# Mutating an antibody Fv against an AsnC/Lrp ligand binding domain

The target was a transcription regulator AsnC/Lrp ligand binding domain-containing protein from the Terrabacteria group.

Target sequence: MRATSRGPDSSPPNSLAMAEAAYLLIALDRSTPMAVAREVRKVPGVVDAHVTMGDFDVIALVEHVETKGFPTVAAAVQRIEGVSKVVTCVVVNP

Starting Fv, numbered sequentially along each chain: VH: EVQLVESGGDLVKPGGSLKLSCAASGFKLGSYWNSWVRQTPDKRLEWVATILRRGGDPYYPDTVKGRFTISRDNAKNTLYLQMSSLKSEDTAMYYCTRQNNYVGASFADSYYWGQGTSVTVSS VL: NIMMTQSPSSLAVSAGEKVTMNCKSSQSIDDDDGIYNYLAWYQQKPGQSPKLLIYWISYRASGVPDRFTGSGSGTDFTLTISSVQTEDLAVYYCHQTDRDLTQTFGGGTKLEIK

The predicted pose of the binder on its target:
Amino acid sequence: MRATSRGPDSSPPNSLAMAEAAYLLIALDRSTPMAVAREVRKVPGVVDAHVTMGDFDVIALVEHVETKGFPTVAAAVQRIEGVSKVVTCVVVNP
Amino acid sequence: EVQLVESGGDLVKPGGSLKLSCAASGFKLGSYWNSWVRQTPDKRLEWVATILRRGGDPYYPDTVKGRFTISRDNAKNTLYLQMSSLKSEDTAMYYCTRQNNYVGASFADSYYWGQGTSVTVSS
Amino acid sequence: NIMMTQSPSSLAVSAGEKVTMNCKSSQSIDDDDGIYNYLAWYQQKPGQSPKLLIYWISYRASGVPDRFTGSGSGTDFTLTISSVQTEDLAVYYCHQTDRDLTQTFGGGTKLEIK
Repeated sequence: MRATSRGPDSSPPNSLAMAEAAYLLIALDRSTPMAVAREVRKVPGVVDAHVTMGDFDVIALVEHVETKGFPTVAAAVQRIEGVSKVVTCVVVNP
Repeated sequence: EVQLVESGGDLVKPGGSLKLSCAASGFKLGSYWNSWVRQTPDKRLEWVATILRRGGDPYYPDTVKGRFTISRDNAKNTLYLQMSSLKSEDTAMYYCTRQNNYVGASFADSYYWGQGTSVTVSS
Repeated sequence: NIMMTQSPSSLAVSAGEKVTMNCKSSQSIDDDDGIYNYLAWYQQKPGQSPKLLIYWISYRASGVPDRFTGSGSGTDFTLTISSVQTEDLAVYYCHQTDRDLTQTFGGGTKLEIK
């Protein structure tokens, strides 16, 4: 499934940056969170990824998604071995 | 305005060490993948090192692995390449680059190359 | 490792002519995710650093004229200049990044204008 953009305008210099961040909440079906975080950081769009304790094992920050949208980044993360679930939390400024 | 300015290139003897710097302005280096790419005297382009966004994971080709270390100081907005055990084959123009390996932003704002700094490894 | 082979190594044409240059990879370039910048073309004019011309096989970088067209799939990729201008004098490099983040460049195609 090809991801769609939220209708960003490629003309204005700052409009996409204001709306272009998300956190990915990543659950694993195996106990290899450090290795998965390293693989997540290789995915284009990912700023950083950290191992966490709680209902999710890795949390990643994604920025500057333009033509492919956040679903495309989430799909690439989902394909990483050991990833069972990816929840996308888009940042809303107020 | 986006700028990348390399420095630290020099003439060194084989087996020597050298540290290259790349000062960035107009953007935050840690928001992008940053790479060093070299151009050898025969004009071939060779990738040398990449450091990922803020987490800073480094990647190298086998030709330099173990001899070169890429690093980034986000507070100083500066990229480094520490080179050791230098060989004549390392003679090249070394470019600092900003690479678009993320989805978003205009591509014109993503990929950028500095002017280069020259390294010569000779007896 | 994926090797990139460019052809021809050099060519000379008159302004206004159509130019085609080729880049072949040793393995198929995978785009299952649609987000990796697998295949790009760079232009390096004399005395300058390389500049991005084409990314994702066929997308022009900002400010690149419409006469530059990238195409291809699998192992075979093409850069076409529909009507060469005198300012197009350069060496053109293809470039790929694989999923292990290894980057490789082709050997270049030198374009001269008569």

All structures and binding changes were computed from predicted interfaces, not measured.

## Step 1: heavy A105G + light L101G

Heavy A105 grazed target E66, and light L101, in CDR-L3, packed against target K42. In the model, the pair seemed to diminish affinity sharply. No reliable pose emerged, and the starting design remained the incumbent. Glycine removes packing surface and loosens loops, either of which could have hurt.

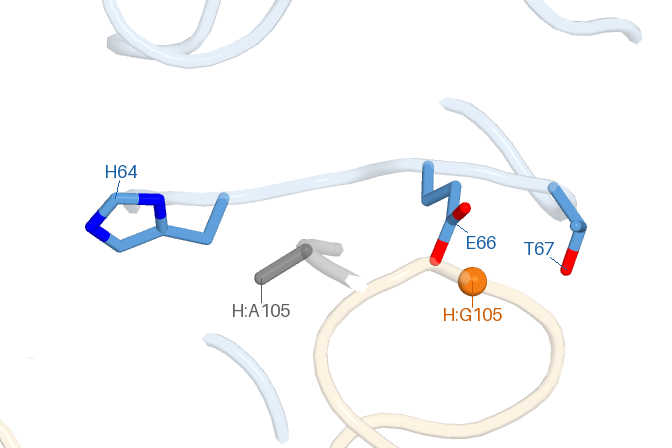
Heavy A105G on the earlier pose near target H64, E66 and T67, with the old side chain gray, the new one orange and target residues blue. Here and below, any dashes link polar atoms that lie close in one sampled model; the text goes by what most predictions agree on, which may be fewer bonds.

## Step 2: heavy W33D + heavy P58T

Heavy W33, in CDR-H1, lay against target K42, while heavy P58, in CDR-H2, had no lasting contact. The prediction: a better binder, and the new incumbent.

Heavy D33 made no steady contact, but heavy T58 formed a backbone hydrogen bond to target R38. As the pose shifted, heavy D57 gained a salt bridge to that arginine and heavy Y59 packed against it, while heavy R53 lost its bridge to target E63. Replacing proline frees a backbone NH and may have helped the loop engage R38, though neither mutation was tested alone.

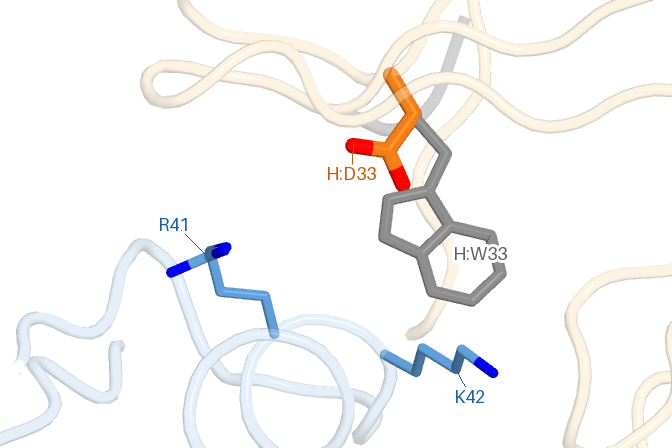
Heavy W33D beside target R41 and K42.

## Step 3: light D32R + light Y36L

Both positions lay in CDR-L1, where light D32 skimmed target R79 and light Y36 rested on target P44. Note on this pair: predicted binding went down, and it was dropped.

Light R32 still only skimmed R79, and light L36 lost hold of P44 in a shifted pose. Aromatic rings stack well on proline, so losing the tyrosine was a plausible cost, as was adding positive charge near an arginine.

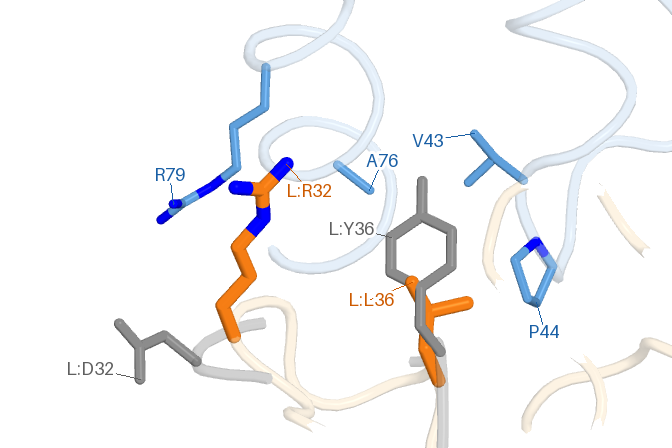
Light Y36L and light D32R with target V43, P44, A76 and R79.

## Step 4: heavy T58P + heavy V103L

Heavy T58 held the backbone hydrogen bond to target R38, and heavy V103, in CDR-H3, packed on target V65. Modelled engagement of the target by this variant waned steeply, and the incumbent stayed. With no dependable pose, the cause was uncertain, although restoring proline may have undone the arrangement around R38.

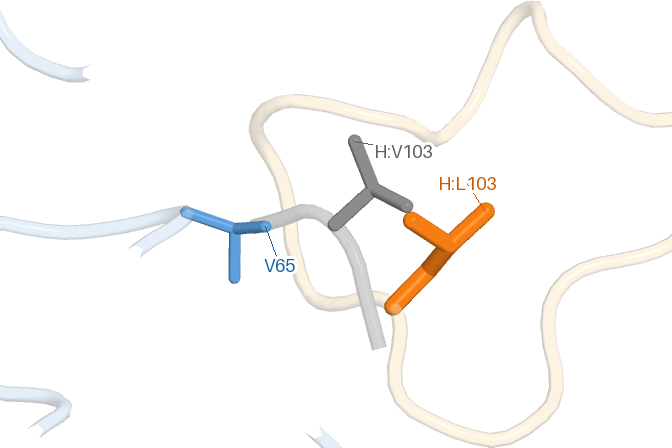
Heavy V103L on the earlier pose, next to target V65.

## Step 5: heavy T58P + light I35L

The same heavy-chain reversion was paired with a change at light I35, which nestled against target P44, T72 and A76. The combination seemed to diminish computed affinity greatly and was discarded without a credible pose. Proline at heavy 58 was common to this loss and the last, which cast suspicion on it without clearing the differently branched leucine.

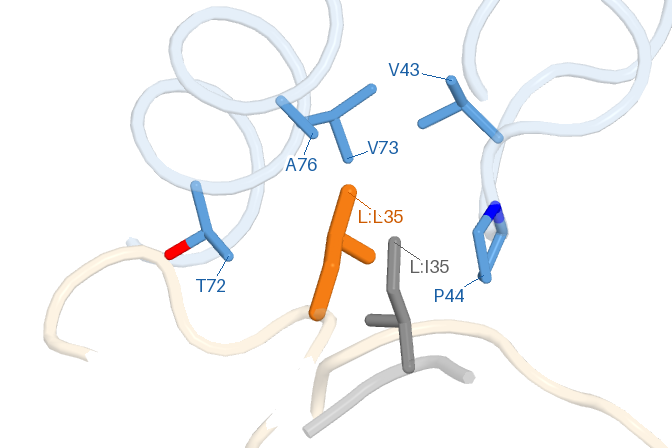
Light I35L among target V43, P44, T72, V73 and A76.

## Step 6: heavy A105Y + light Y36M

Heavy A105 brushed target D9 and E66, and light Y36 sat on target P44. The model's verdict: a far worse binder, with no trustworthy pose, so nothing was kept. Tyrosine may have been too bulky at heavy 105, and methionine, like leucine earlier, lacked a ring to lay against P44.

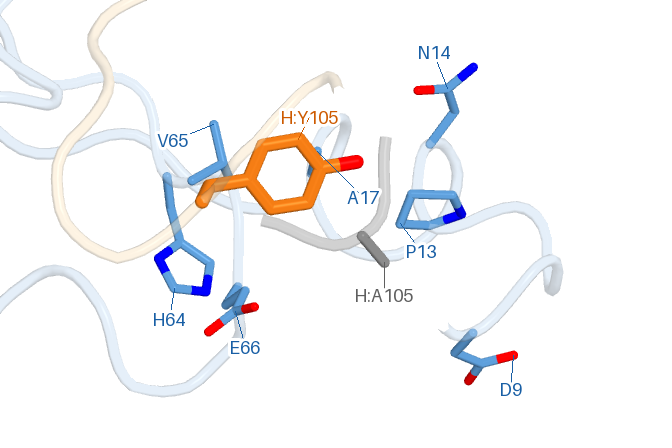
Heavy A105Y on the earlier pose, near target D9, H64, V65 and E66.

## Step 7: heavy G55Q + heavy A105G + light G34I

Heavy G55, in CDR-H2, lay at the edge of target D48, and heavy A105 brushed target D9 and E66. Light G34, in CDR-L1, had no stable contact. Note on the trio: predicted binding went up, and it became the incumbent.

Heavy Q55 packed on target R41 and D48 and hydrogen-bonded to D48 and the backbone of A49. Light I34 reached target K68, while heavy G105 remained marginal. The pose shifted, and heavy R53 gained a hydrogen bond to the backbone of target V46. Glutamine's reach and polar amide probably suited this target strand, though the credit could not be divided. Heavy A105G, part of the loss in step 1, was evidently tolerable here.

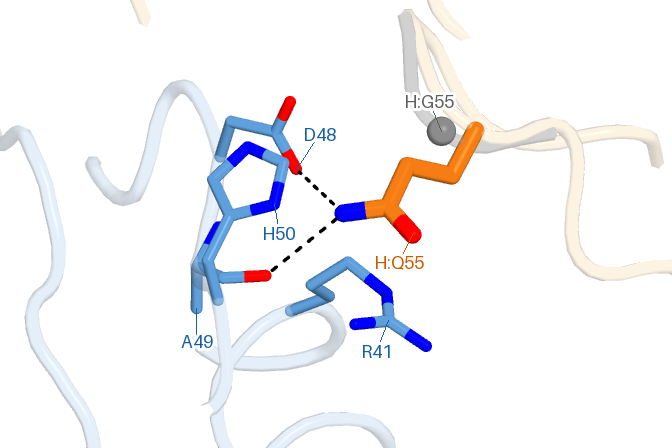
Heavy G55Q with target R41, D48, A49 and H50.

## Step 8: heavy D109T + light Y38K

Neither heavy D109, in CDR-H3, nor light Y38, in CDR-L1, touched the target consistently. Predicted engagement by this variant waned, and it was set aside.

The new residues made no steady contact either. The pose moved, adding some heavy-chain contacts but separating light W56 from target K68. The contacts gave no clear explanation, although the added positive charge may have suited this basic surface poorly.

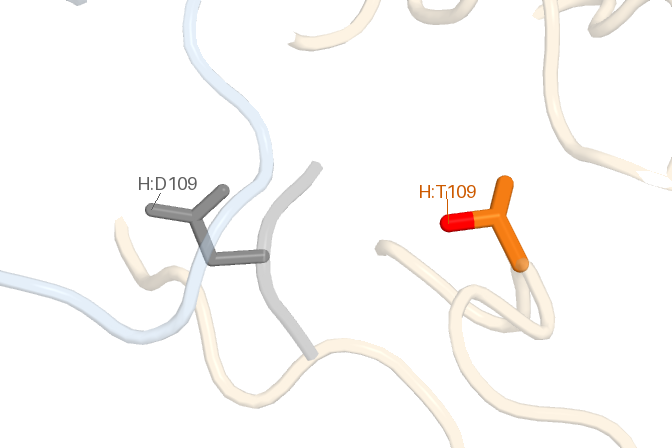
Heavy D109T, with the old binder laid onto the new pose and no target residue near enough to draw.

## Step 9: heavy V103I + heavy Y111D

In CDR-H3, heavy V103 now only grazed target E63, and heavy Y111 had no regular partner. The pair seemed to leave predicted affinity roughly intact, so the incumbent stood.

Heavy I103 grazed target H64, and heavy D111 stayed clear of the target. A pose shift brought light D100 near the like-charged target E39. Such peripheral side chains perhaps had little to gain or lose.

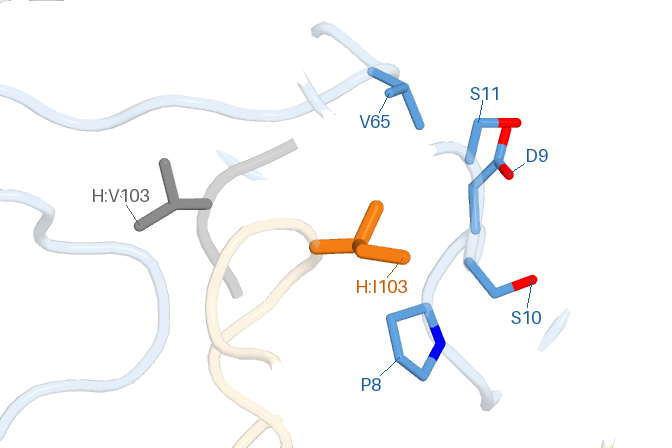
Heavy V103I near target P8, D9, S10, S11 and V65, with the old binder laid onto the new pose.

## Step 10: heavy D57E + heavy V103R + light L101F

Heavy D57 packed on target R38 and formed a salt bridge with R41. Heavy V103 grazed target E63, and light L101 leaned on target K42. The computed result: a much worse binder, not retained.

No convincing pose was found. Glutamate kept the charge but may have overshot the salt bridge, while the new arginine and phenylalanine added bulk. Any of them could have been responsible.

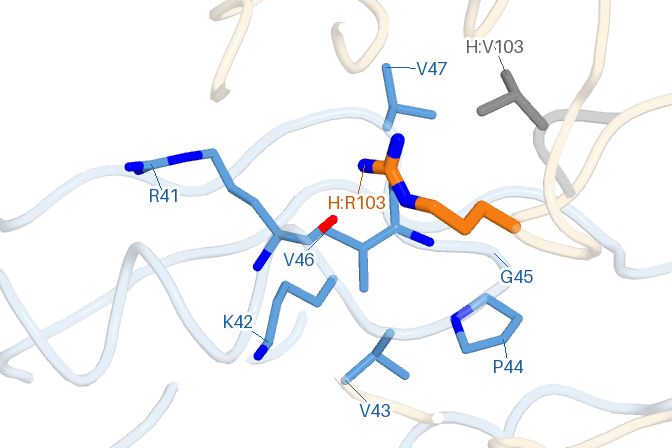
Heavy V103R on the earlier pose, with target R41 through V47.

## Step 11: heavy Y102L + light S62A

Heavy Y102, in CDR-H3, covered target P44, G45 and V65, whereas light S62, in CDR-L2, had no persistent contact. Note on these mutations: modelled binding more or less stayed put, as did the incumbent.

Heavy L102 retained only G45, and light A62 remained uninvolved. In the shifted pose, heavy N101 formed a backbone-to-backbone hydrogen bond with target G45 and heavy V103 packed on P44, perhaps compensating for the missing ring.

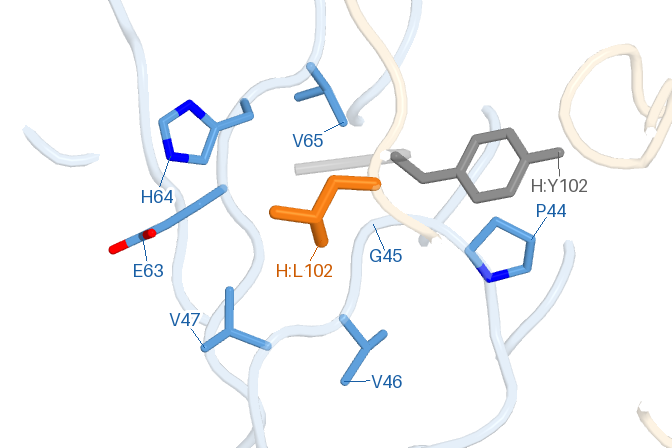
Heavy Y102L beside target P44, G45, H64 and V65.

## Step 12: heavy V103I + light Y59N

Heavy V103 grazed target E63, and light Y59, in CDR-L2, lightly touched target E66 and T67. Predicted engagement by this variant intensified, making it the incumbent.

Heavy I103 just reached target H64, light N59 made no steady contact, and heavy N101 gained the backbone hydrogen bond to target G45. Since heavy V103I had been part of a neutral pair in step 9, light Y59N or the combination may have helped indirectly. The new bond was an incomplete explanation, having appeared in step 11 without a net gain.

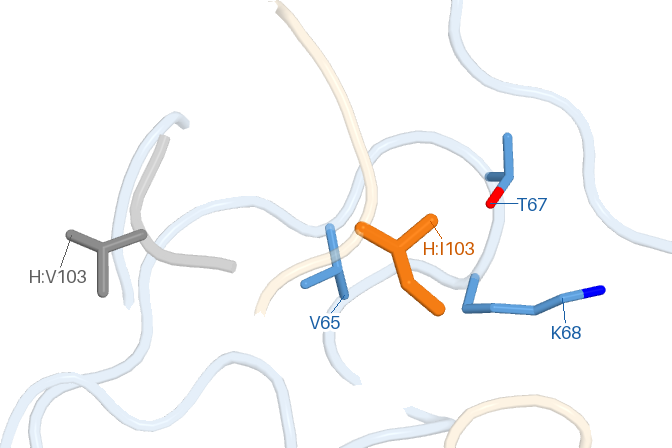
Heavy V103I near target V65, T67 and K68, with the old binder laid onto the new pose.

## Step 13: light D30G + light Y55F + light L101F

Light D30, in CDR-L1, and framework residue light Y55 had no steady contacts, while light L101 packed on target K42. The set seemed to diminish modelled affinity severely and was rejected.

Light F101 still met K42, and the other new residues stayed off the target. Light D33 lost its packing on target R79, while heavy Q55 gained a hydrogen bond to target R41. These modest changes did not explain so large a drop, though glycine may have unsettled CDR-L1.

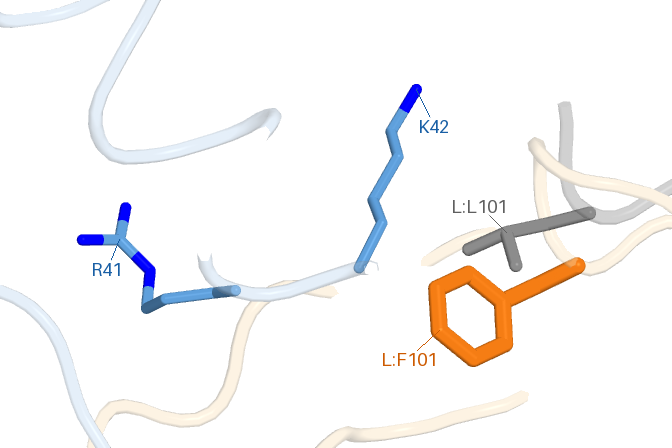
Light L101F with target R41 and K42.

## Step 14: heavy L52Q + light I34N + light L101W

Heavy L52, in CDR-H2, lay against target R41, light I34 by now only brushed target K68, and light L101 packed on target K42. The prediction: a worse binder, leaving the incumbent in place.

Heavy Q52 and light W101 kept their packing and added hydrogen bonds to the backbones of R41 and K42, respectively. Light N34 still brushed K68. However, the pose shifted and heavy N101 came off target P44. The new bonds may not have repaid that loss or the cost of shedding water.

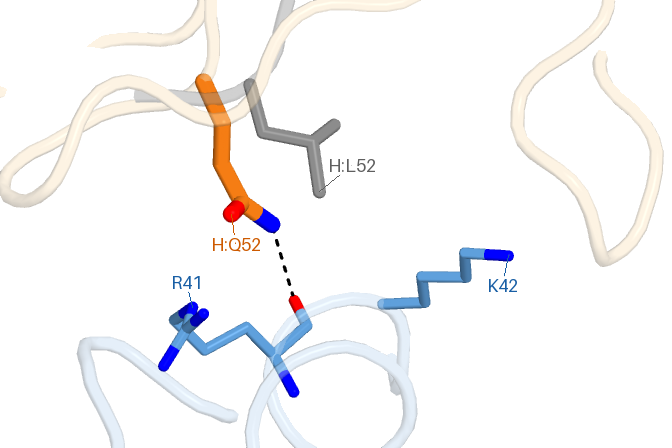
Heavy L52Q against target R41 and K42.

## Step 15: heavy L52W + light Y38L + light N59E

Heavy L52 packed on target R41, light Y38 now rested on target P44, and light N59 had no steady partner. Note on this set: computed binding went down, and it was not adopted.

Heavy W52 spread across target R41, V47 and D48 and hydrogen-bonded to the R41 backbone. But light L38 scarcely reached P44, light E59 sat near the like-charged target E66, and heavy N101 lost its hold on target P44 and G45. Repulsion and a looser grip on that loop probably outweighed the extra packing.

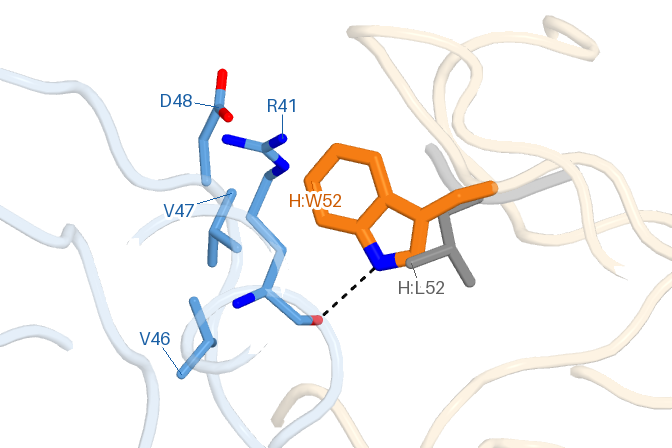
Heavy L52W with target R41, V46, V47 and D48.

## Step 16: heavy R53Q + light D31W + light R99G

Heavy R53, in CDR-H2, hydrogen-bonded to the backbones of target R41 and V46 and packed on V47. Light D31 had no steady contact, and light R99 skimmed target K42. Modelled engagement by this variant waned drastically, with no reliable pose, and it was dropped. Glutamine probably could not match arginine's reach to the backbone carbonyls, though the light-chain mutations may also have contributed.

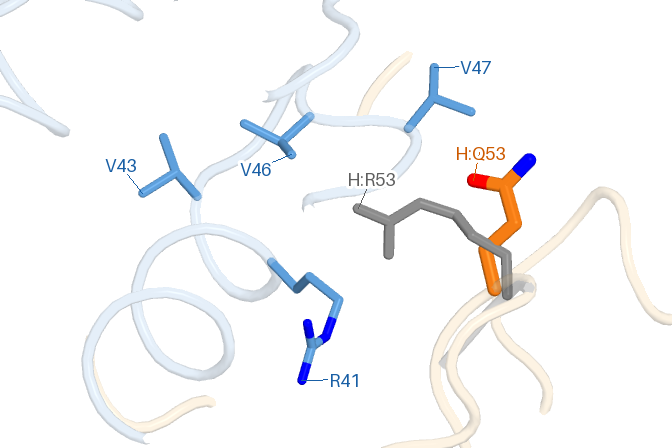
Heavy R53Q on the earlier pose, with target R41, V43, V46 and V47.

## Step 17: heavy R53D + heavy D57N

Heavy R53 gripped the target backbone at R41 and V46, while heavy D57 formed salt bridges with target R38 and R41. The pair seemed to diminish predicted affinity greatly, gave no credible pose and was not kept. Aspartate cannot normally donate hydrogen bonds to carbonyls, and neutral asparagine cannot form salt bridges, so both anchors were probably compromised.

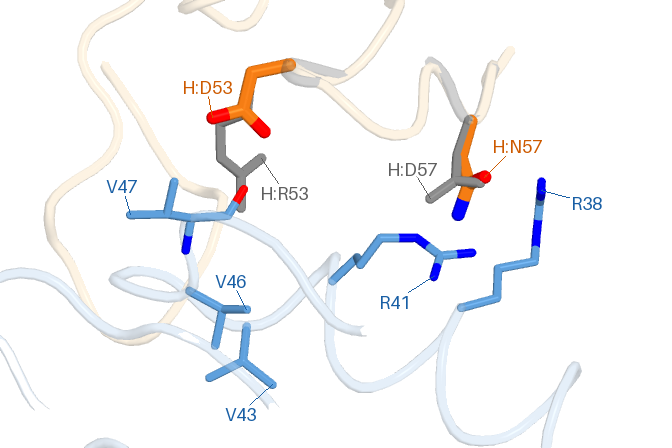
Heavy R53D and heavy D57N on the earlier pose, with target R38, R41, V43, V46 and V47.

## The resulting design

The step 12 variant was the best overall, carrying heavy W33D + P58T + G55Q + V103I + A105G and light G34I + Y59N. It was predicted to bind far better than the starting design, with moderate confidence in its interface.

Final sequence: VH: EVQLVESGGDLVKPGGSLKLSCAASGFKLGSYDNSWVRQTPDKRLEWVATILRRQGDTYYPDTVKGRFTISRDNAKNTLYLQMSSLKSEDTAMYYCTRQNNYIGGSFADSYYWGQGTSVTVSS VL: NIMMTQSPSSLAVSAGEKVTMNCKSSQSIDDDDIIYNYLAWYQQKPGQSPKLLIYWISNRASGVPDRFTGSGSGTDFTLTISSVQTEDLAVYYCHQTDRDLTQTFGGGTKLEIK

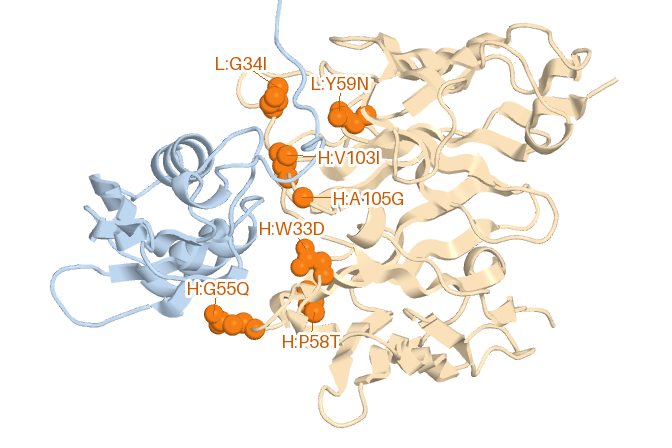
The whole final complex, with the target pale blue, the binder pale orange and side chains that differ from the start as orange spheres.

## What this target wants from a binder

The predictions favored acidic partners for the target's basic helices: heavy D57 for R38 and R41, light D100 for K42, and light D33 for R79. Heavy L52, heavy Y59 and light L101 packed against the long side chains of target R41, R38 and K42, and heavy T58 added a backbone hydrogen bond to R38.

Along target V43 to A49, the model favored polar groups that reached the backbone, supplied by heavy R53, Q55 and N101. Target P44 was best served by the aromatic light Y36 and Y38 and the branched hydrophobic light I35, which also met target T72 and V73.

Because mutations always came in groups, the warnings are inferences. The predictions disfavored restoring proline at heavy 58, replacing heavy L52, R53 or D57, removing the light-chain rings beside target P44, putting glycine or an aromatic at light 101, and placing an acid near target E66. Extra contacts did not pay when the existing hold on the target's P44 loop slipped.